# A nanobody against a spirochete pseudouridine synthase

The target is a pseudouridine synthase, an enzyme that isomerizes uridine in RNA, from an unclassified member of the Spirochaetota. The sequence may represent a single domain.

Target sequence: MNDNIRLQKFLSERGVASRRKAEELIISGKIKVNGVVADKLGVKVSANDIVEYDGKILKSVDKVYIVLNKPKNYICSRDAQFNRKSVYDIIREDKKIFTVGRLDYLSEGLIILTNDGDFANGVIHPSKGVKKEYIVESDQKPSANMIKNFINGVNIGDITYKASNIVKTGDSNVLRITLAEGKKREIREVYKFFGLKIKRLLRDKIGKMSLDDLKLSSGEFRYMTKNELEGYIYGNI

Starting nanobody: QVQLQESGGGLVQAGGSLRLSCAVSGITVSNYNLYWYRQAPGKQRELVAIIGTTGYINYADSAKGRFTISRDNTKNTVYLQMDNLKPEDTAVYYCNADRGLTDYWGQGTQVTVSS

Backbone model:
Amino acid sequence: MNDNIRLQKFLSERGVASRRKAEELIISGKIKVNGVVADKLGVKVSANDIVEYDGKILKSVDKVYIVLNKPKNYICSRDAQFNRKSVYDIIREDKKIFTVGRLDYLSEGLIILTNDGDFANGVIHPSKGVKKEYIVESDQKPSANMIKNFINGVNIGDITYKASNIVKTGDSNVLRITLAEGKKREIREVYKFFGLKIKRLLRDKIGKMSLDDLKLSSGEFRYMTKNELEGYIYGNI
Amino acid sequence: QVQLQESGGGLVQAGGSLRLSCAVSGITVSNYNLYWYRQAPGKQRELVAIIGTTGYINYADSAKGRFTISRDNTKNTVYLQMDNLKPEDTAVYYCNADRGLTDYWGQGTQVTVSS
């Protein structure tokens, strides 16, 4: 872990202000580091430094990384107004964490939670090349035509949906589908277009990290270090 | 058949130390996220410390710098070392073993800190 970060990033991570507004607070002399006004951009701080704003000492926030095998019928939002259970009801962590990407209410499987925004962006941004694999069970056998169109790119309205790979399983109603893109409800939209009802949608891999390797049952979660989690996702060397 | 048993509580003067233990049977502690909670009379149960499956550790603000959570996988036991104790630390302390939707609780051990 890099112990030294820029003061404006430190302030933003603690919810004091956006990075731009934090820079204004610094330049205007509103921030003290170790009892001394820090009024220059580029000042760096660590967990051992005492940072003060408005008479209050700001505490450092350690990074946390969690992997959950999300059960069906849970949302990824903290919004209690939905009267739906959320993944945050399963995970009792007092640090402010968020999901890396999303899984729909009826979808299951691997999801990462963290407070590390840079890590999260590295996993979900399509340009980073992290693929996700899904086990998809439908009410009837997907046609060869459906599989071919999904691999080649299928146009539905103004959106083109394209799978990176589709592998048949031993069950004719079950496909393993690999996606490199993050379009909303992609698998569900394609299945609907071809008249297929999804009975189960399970994300079982993020990059090289798989449910089998983690030995997580539905609704189970575990903490990991950043290095361990990156090792699973990108492969150990 | 899963059993969590806390021990090591008692009466201590302010500034003193106690070490709580939670002996676990029926499950393997290295496979669980392990928590210490406490509940003072008339108050809600609150988180004190976490030790996760691969060594993640987190403390509530009230415990940082004074308390240390640890585990001994060979003894299947979780510990809470409490230093520089204050009267406001007076509570029943519970250990909890958790993997998500299913968890296990101990019956608690009383810690009383006199001024």

The site centers on a target strand running from Gly219 through Glu220, Phe221 and Arg222 to Tyr223, followed by Met224, Thr225 and the helical Glu228. Alongside lie Ile90, a charged loop of Arg92, Glu93, Asp94 and Lys95, and another loop bearing Asp62 and Val64.

All structures and outcomes here are computed, reflecting the quality of a predicted interface with no experiment behind them. Residues are numbered sequentially along each chain, without an antibody numbering scheme. Every mutation is in the nanobody, and each mutant is compared with the parent sequence, the best design up to that point.

## Thr54Asn/Asp103Pro

The Thr54Asn/Asp103Pro mutant ranks far lower than the starting nanobody. In the parent sequence, Thr54 of CDR2 hydrogen-bonds to target Glu228 and the backbone of Tyr223, while Asp103 of CDR3 forms a salt bridge with target Arg92. Proline removes that charge and constrains the backbone, but the mutant cannot be placed reliably on the target, so neither mutation can be singled out.

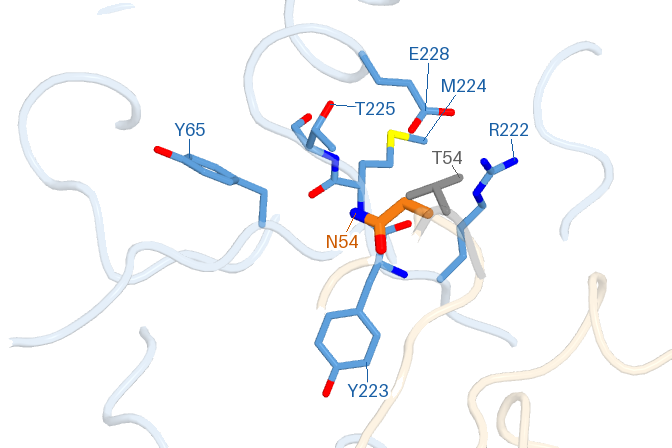
Thr54Asn is overlaid on the parent pose near target Tyr223 and Glu228, with the old side chain gray, the new one orange and target residues blue. Each close-up shows one of several predicted models, with close polar atoms joined by dashes; the text follows the consensus of the predictions, so the two can differ.

## Asn33Ile/Ile50Trp

Predicted affinity falls sharply with Asn33Ile/Ile50Trp. Both original residues lie against target Tyr223, and Asn33 of CDR1 also hydrogen-bonds to the backbone of target Phe221. An isoleucine side chain cannot make that bond, and tryptophan may crowd the tyrosine. Both explanations are inferences, since no dependable complex emerges.

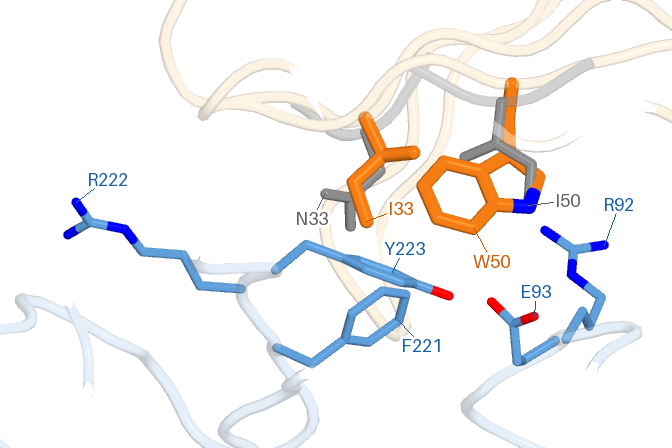
Asn33Ile and Ile50Trp are shown with target Phe221, Arg222 and Tyr223.

## Thr54Asn/Asn58Arg

Thr54Asn/Asn58Arg is computed to be favorable, and both mutations enter the parent sequence. Asn54 keeps the hydrogen bonds that threonine makes to target Tyr223 and Glu228. Further along CDR2, Asn58 hydrogen-bonds to target Glu93, Asp94 and Lys95, whereas Arg58 forms salt bridges with the two acids and rests against Asp62 and Lys95.

A long cationic side chain suits this cluster of carboxylates, apparently enough to offset the like charge of Lys95. It is the more visible change, although no mutant isolates it. Asparagine at position 54 is evidently acceptable in this setting.

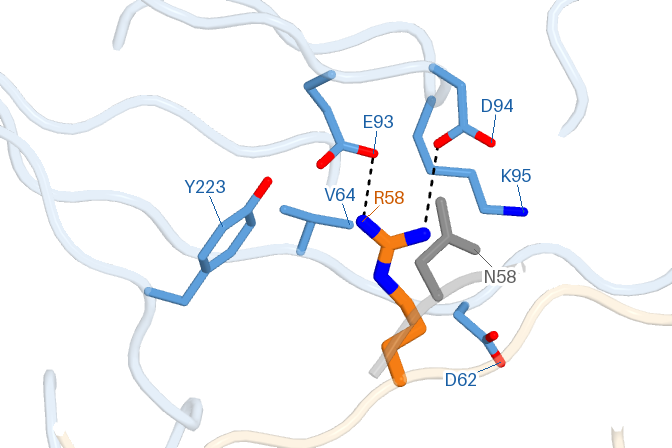
Asn58Arg is shown among target Asp62, Glu93, Asp94 and Lys95.

## Asn54Leu/Arg99Tyr

The pair Asn54Leu/Arg99Tyr is predicted to be very harmful, leaving no credible binding geometry. Leucine has no polar group to maintain the hydrogen bonds of Asn54. In CDR3, Arg99 forms a salt bridge with target Glu220 and a backbone-to-backbone hydrogen bond with Phe221. Tyrosine could in principle keep the backbone bond but cannot supply the charge, so two polar anchors are probably weakened together.

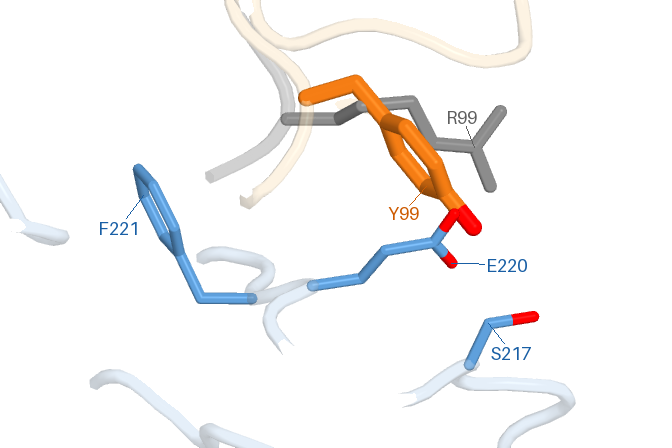
Arg99Tyr is overlaid on the parent pose beside target Glu220 and Phe221.

## Thr53Gln/Leu101Asn

With Thr53Gln/Leu101Asn, the design ranks much lower. Thr53 only grazes target Arg222, while Leu101 of CDR3 sits against target Ile90 and Gly219. Asparagine is close to leucine in size but costly to bury against a nonpolar surface. That is a plausible cause, though the mutant's placement is uncertain and the glutamine may contribute.

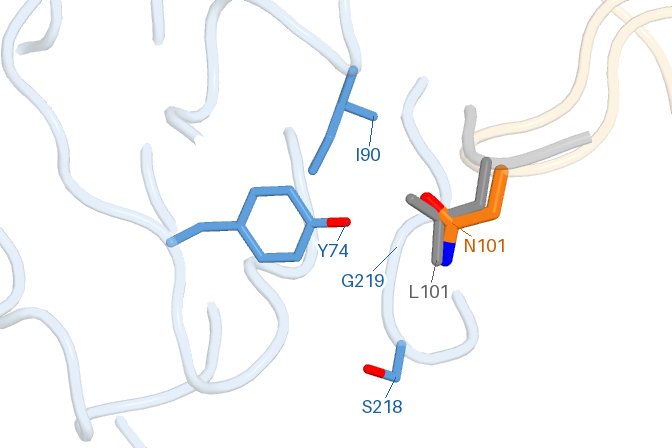
Leu101Asn is overlaid on the parent pose near target Ile90 and Gly219.

## Asn54Val/Arg58Tyr

Asn54Val/Arg58Tyr is computed to be strongly unfavorable and gives no trustworthy complex. Valine cannot offer side-chain hydrogen bonds to target Tyr223 or Glu228, and neutral tyrosine cannot replace the salt bridges to Glu93 and Asp94. The result suggests that added hydrophobic surface is a poor substitute for these polar CDR2 contacts.

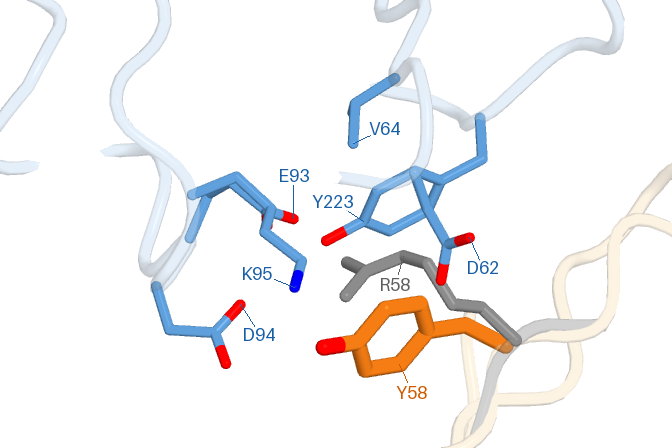
Arg58Tyr is overlaid on the parent pose near target Glu93, Asp94 and Lys95.

## Asn33Ile/Asn96Asp

Predicted affinity falls steeply for Asn33Ile/Asn96Asp. Asn96 of CDR3 hydrogen-bonds to target Arg92 in the starting complex, so aspartate might be expected to pair well there, yet no reliable arrangement is found. Both mutants containing Asn33Ile fare badly, which casts suspicion on a branched nonpolar residue beside the target strand without clearing Asp96.

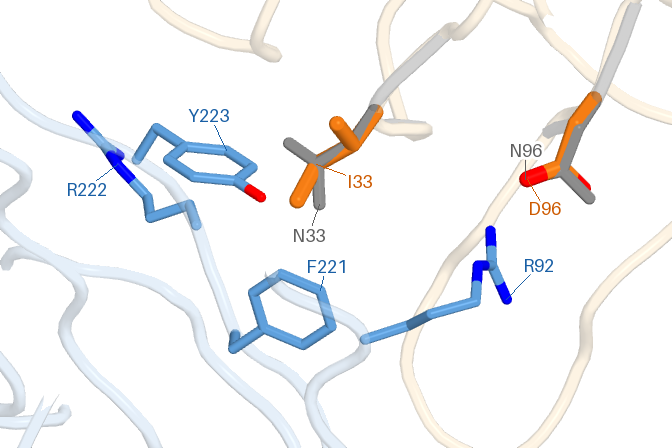
Asn33Ile and Asn96Asp are shown with target Arg92, Phe221 and Tyr223.

## Tyr56Leu/Asp103Pro

The Tyr56Leu/Asp103Pro mutant ranks higher and becomes the parent sequence. Tyr56 of CDR2 contacts target Tyr223 and Met224, and the smaller leucine retains only the methionine contact. Pro103 gives up the salt bridge to target Arg92 and merely brushes it.

These diminished contacts do not explain the gain. They do show that the bridge from position 103 is dispensable here. Both mutations of the first mutant are now in the parent sequence, so their effect seems to depend on the surrounding residues.

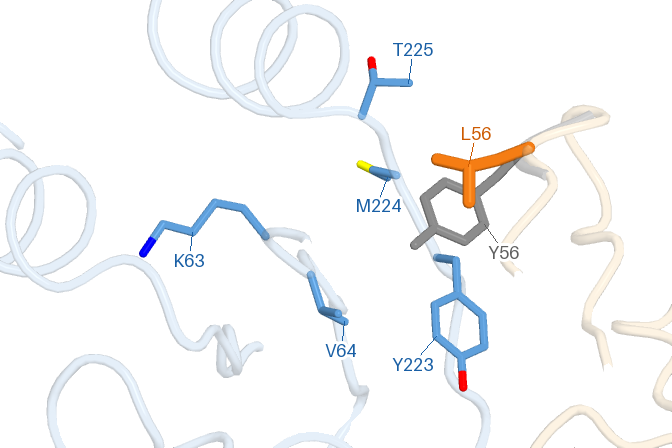
Tyr56Leu is shown beside target Tyr223, Met224 and Thr225.

## Thr53Ile/Tyr59Phe

Thr53Ile/Tyr59Phe is predicted to be markedly harmful. Ile53 makes fuller contact with target Arg222 than threonine does, and Phe59, like tyrosine, scarcely reaches target Asp62. The contacts offer no clear cause. Each mutation removes a hydroxyl group, which might matter for the solvation or shape of CDR2.

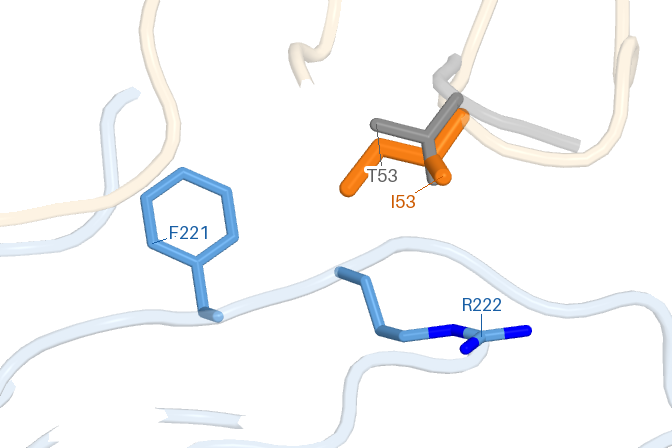
Thr53Ile is shown with target Phe221 and Arg222.

## Tyr35Ile/Gly100Tyr

Combining Tyr35Ile and Gly100Tyr makes predicted affinity fall a long way, with no well-defined complex. Tyr35 of the parent sequence leans on target Tyr223, and Gly100 lies just within reach of target Ile90, Arg92 and Gly219 through Phe221. A glycine so closely surrounded probably leaves little room for a ring, while isoleucine at position 35 may be too short to preserve the packing.

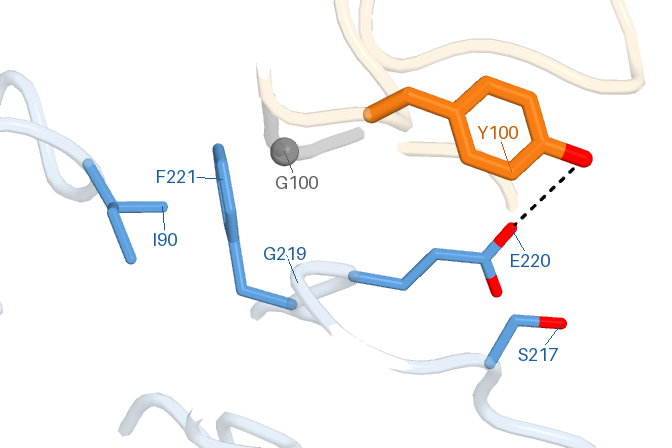
Gly100Tyr is shown with target Ile90, Gly219, Glu220 and Phe221.

## Tyr35Asp/Asp98Thr

Tyr35Asp/Asp98Thr ranks far below the parent sequence. Asp98 of CDR3 pairs with target Arg92 and lies against Phe221, and threonine lacks the charge for that pairing. Asp35 meanwhile puts a carboxylate where an aromatic ring meets target Tyr223. Either could be damaging, and the modelled complex is too uncertain to distinguish them.

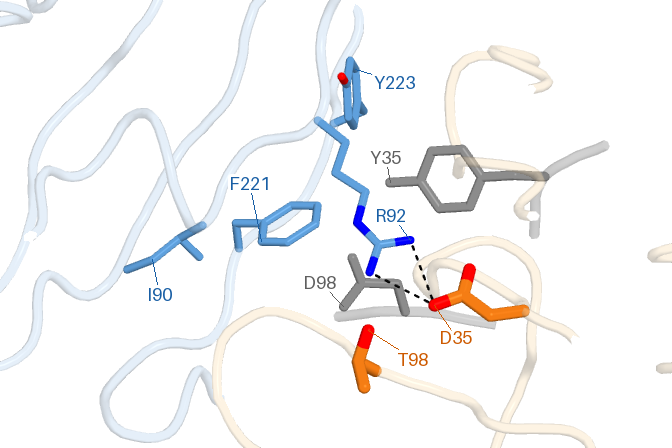
Tyr35Asp and Asp98Thr are shown with target Arg92, Phe221 and Tyr223.

## Ile50Met/Leu56Ser

Ile50Met/Leu56Ser is computed to be highly unfavorable. Methionine preserves the contact of Ile50 with target Tyr223, but Ser56 loses the packing against Met224 and only skims Tyr223. Nanobody Arg58 gains a hydrogen bond to Tyr223 and loses contact with target Val64. The loss of nonpolar bulk at position 56 is a reasonable explanation, though the more flexible methionine may also carry a cost.

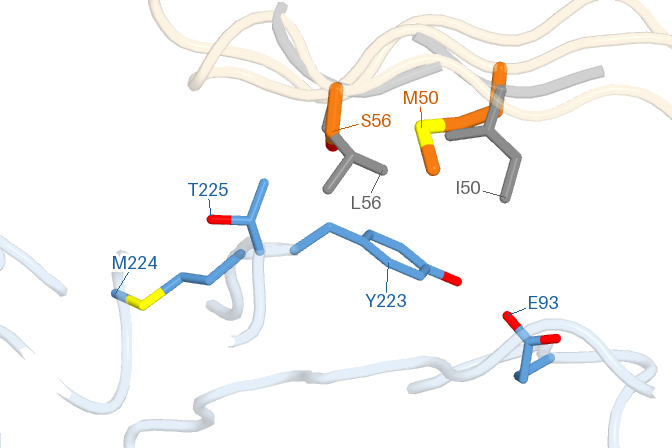
Ile50Met and Leu56Ser are shown near target Tyr223, Met224 and Thr225.

## Asn31Thr/Gly52Ala

Predicted affinity rises with Asn31Thr/Gly52Ala, and both mutations are carried forward. Position 31 has no persistent target contact before or after. Gly52 also has none, but alanine places its methyl group against target Tyr223. Nanobody Ile50 loses its own contact with that ring, and Arg58 trades packing on target Val64 for Asp62.

The methyl group may fill a small gap while making CDR2 less flexible. An indirect contribution from Thr31 remains possible.

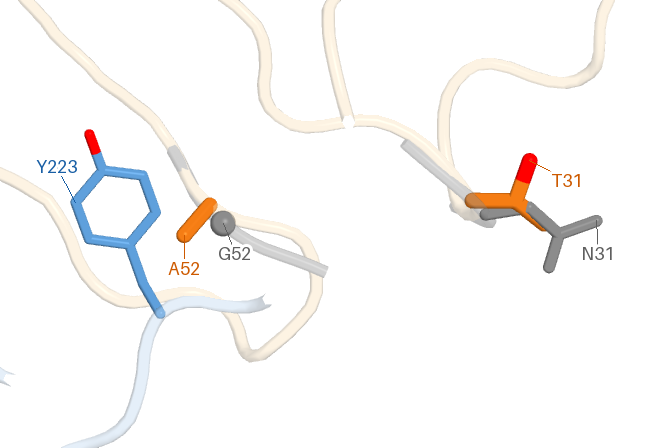
Asn31Thr and Gly52Ala are shown with target Tyr223.

## Tyr35Glu/Asn54His

The Tyr35Glu/Asn54His mutant ranks much lower. Glu35 loses the light contacts of tyrosine with target Phe221 and Tyr223. His54 hydrogen-bonds to and lies against target Arg222, abandoning the bonds of asparagine to Glu228 and the Tyr223 backbone. Nanobody Leu56 and Arg58 change packing partners too, suggesting that CDR2 shifts and that the new bond does not repay the losses.

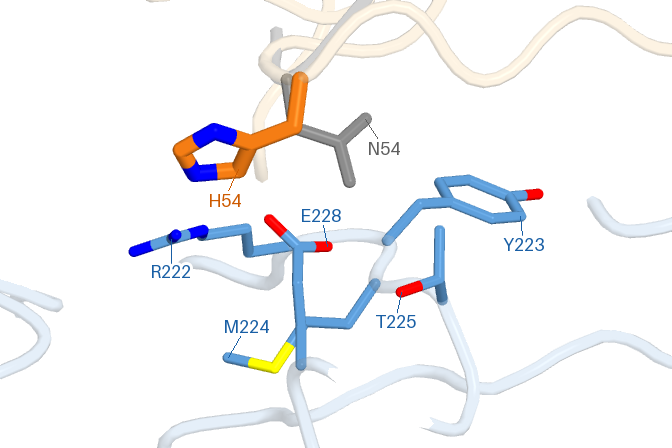
Asn54His is shown with target Arg222, Tyr223 and Glu228.

## Asp98Leu/Pro103Asp

Asp98Leu/Pro103Asp is predicted to be severely harmful. Leu98 touches target Arg92 and Phe221 but cannot form the salt bridge of Asp98. Asp103 replaces the packing of proline against Arg92 with a bridge of its own. Elsewhere, several packing contacts rearrange, and nanobody Asn54 loses its hydrogen bond to target Glu228. Arg92 still has an acidic partner, so the position of that charge appears to matter.

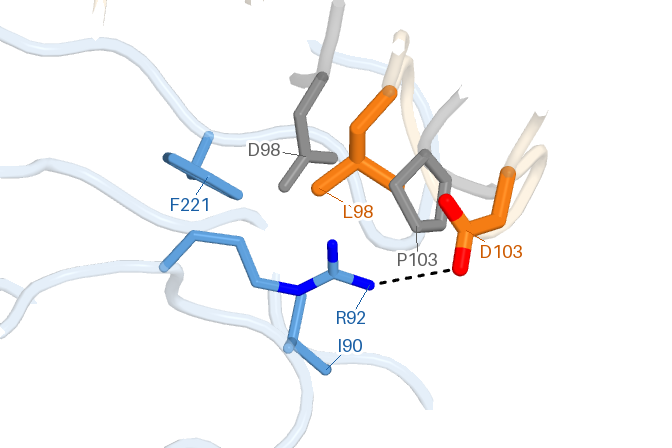
Asp98Leu and Pro103Asp are shown with target Ile90, Arg92 and Phe221.

## Asn33Tyr/Arg99Ile

For Asn33Tyr/Arg99Ile, predicted affinity falls greatly and no convincing complex remains. Asn33 lies against target Tyr223, where a second aromatic ring may not fit. Isoleucine removes the charge that Arg99 presents to target Glu220. Both replacements of Arg99 accompany large losses, although each comes with another mutation.

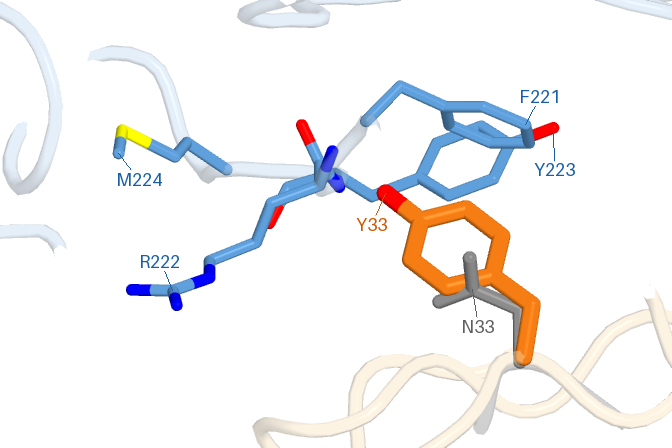
Asn33Tyr is overlaid on the parent pose near target Phe221 and Tyr223.

## The resulting design and what the site favors

The best design is Asn31Thr/Gly52Ala/Thr54Asn/Tyr56Leu/Asn58Arg/Asp103Pro. It ranks far higher than the starting nanobody, and its interface is predicted with confidence.

Final sequence: QVQLQESGGGLVQAGGSLRLSCAVSGITVSTYNLYWYRQAPGKQRELVAIIATNGLIRYADSAKGRFTISRDNTKNTVYLQMDNLKPEDTAVYYCNADRGLTPYWGQGTQVTVSS

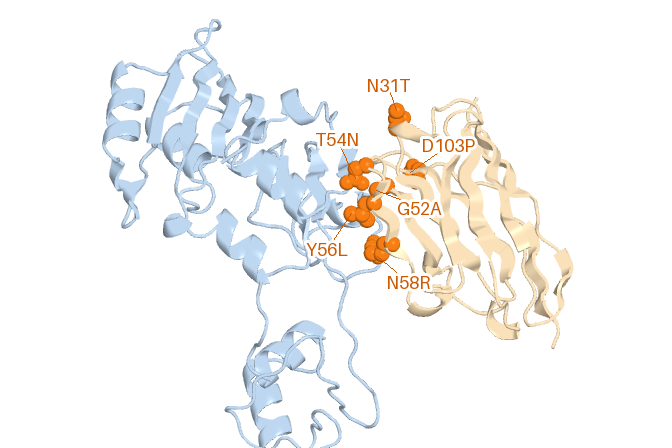
The final complex is shown with the target pale blue, the nanobody pale orange and the side chains that differ from the start as orange spheres.

The predictions favor a binder that matches the charges around the target strand. Nanobody Arg58 pairs with target Glu93 and Asp94, Asp98 with target Arg92, and Arg99 with target Glu220, while the backbone of Arg99 bonds to Phe221. The framework adds a salt bridge from Lys64 to target Asp62 and packing from Leu47 to target Asp94. Position 54 appears to need a compact polar side chain that reaches both Glu228 and the Tyr223 backbone.

Between these anchors, the predictions favor side chains of modest size: Asn33 and Ala52 against target Tyr223, Leu56 against Thr225, Leu101 against Ile90 and Gly219, and Pro103 against Arg92. They disfavor designs with large rings at binder positions 33, 50 or 100, acids in place of Tyr35, small polar residues in place of Leu56 or Leu101, or loss of the charges at 58, 98 and 99. Because every mutant carries two mutations, these preferences for individual positions remain inferences.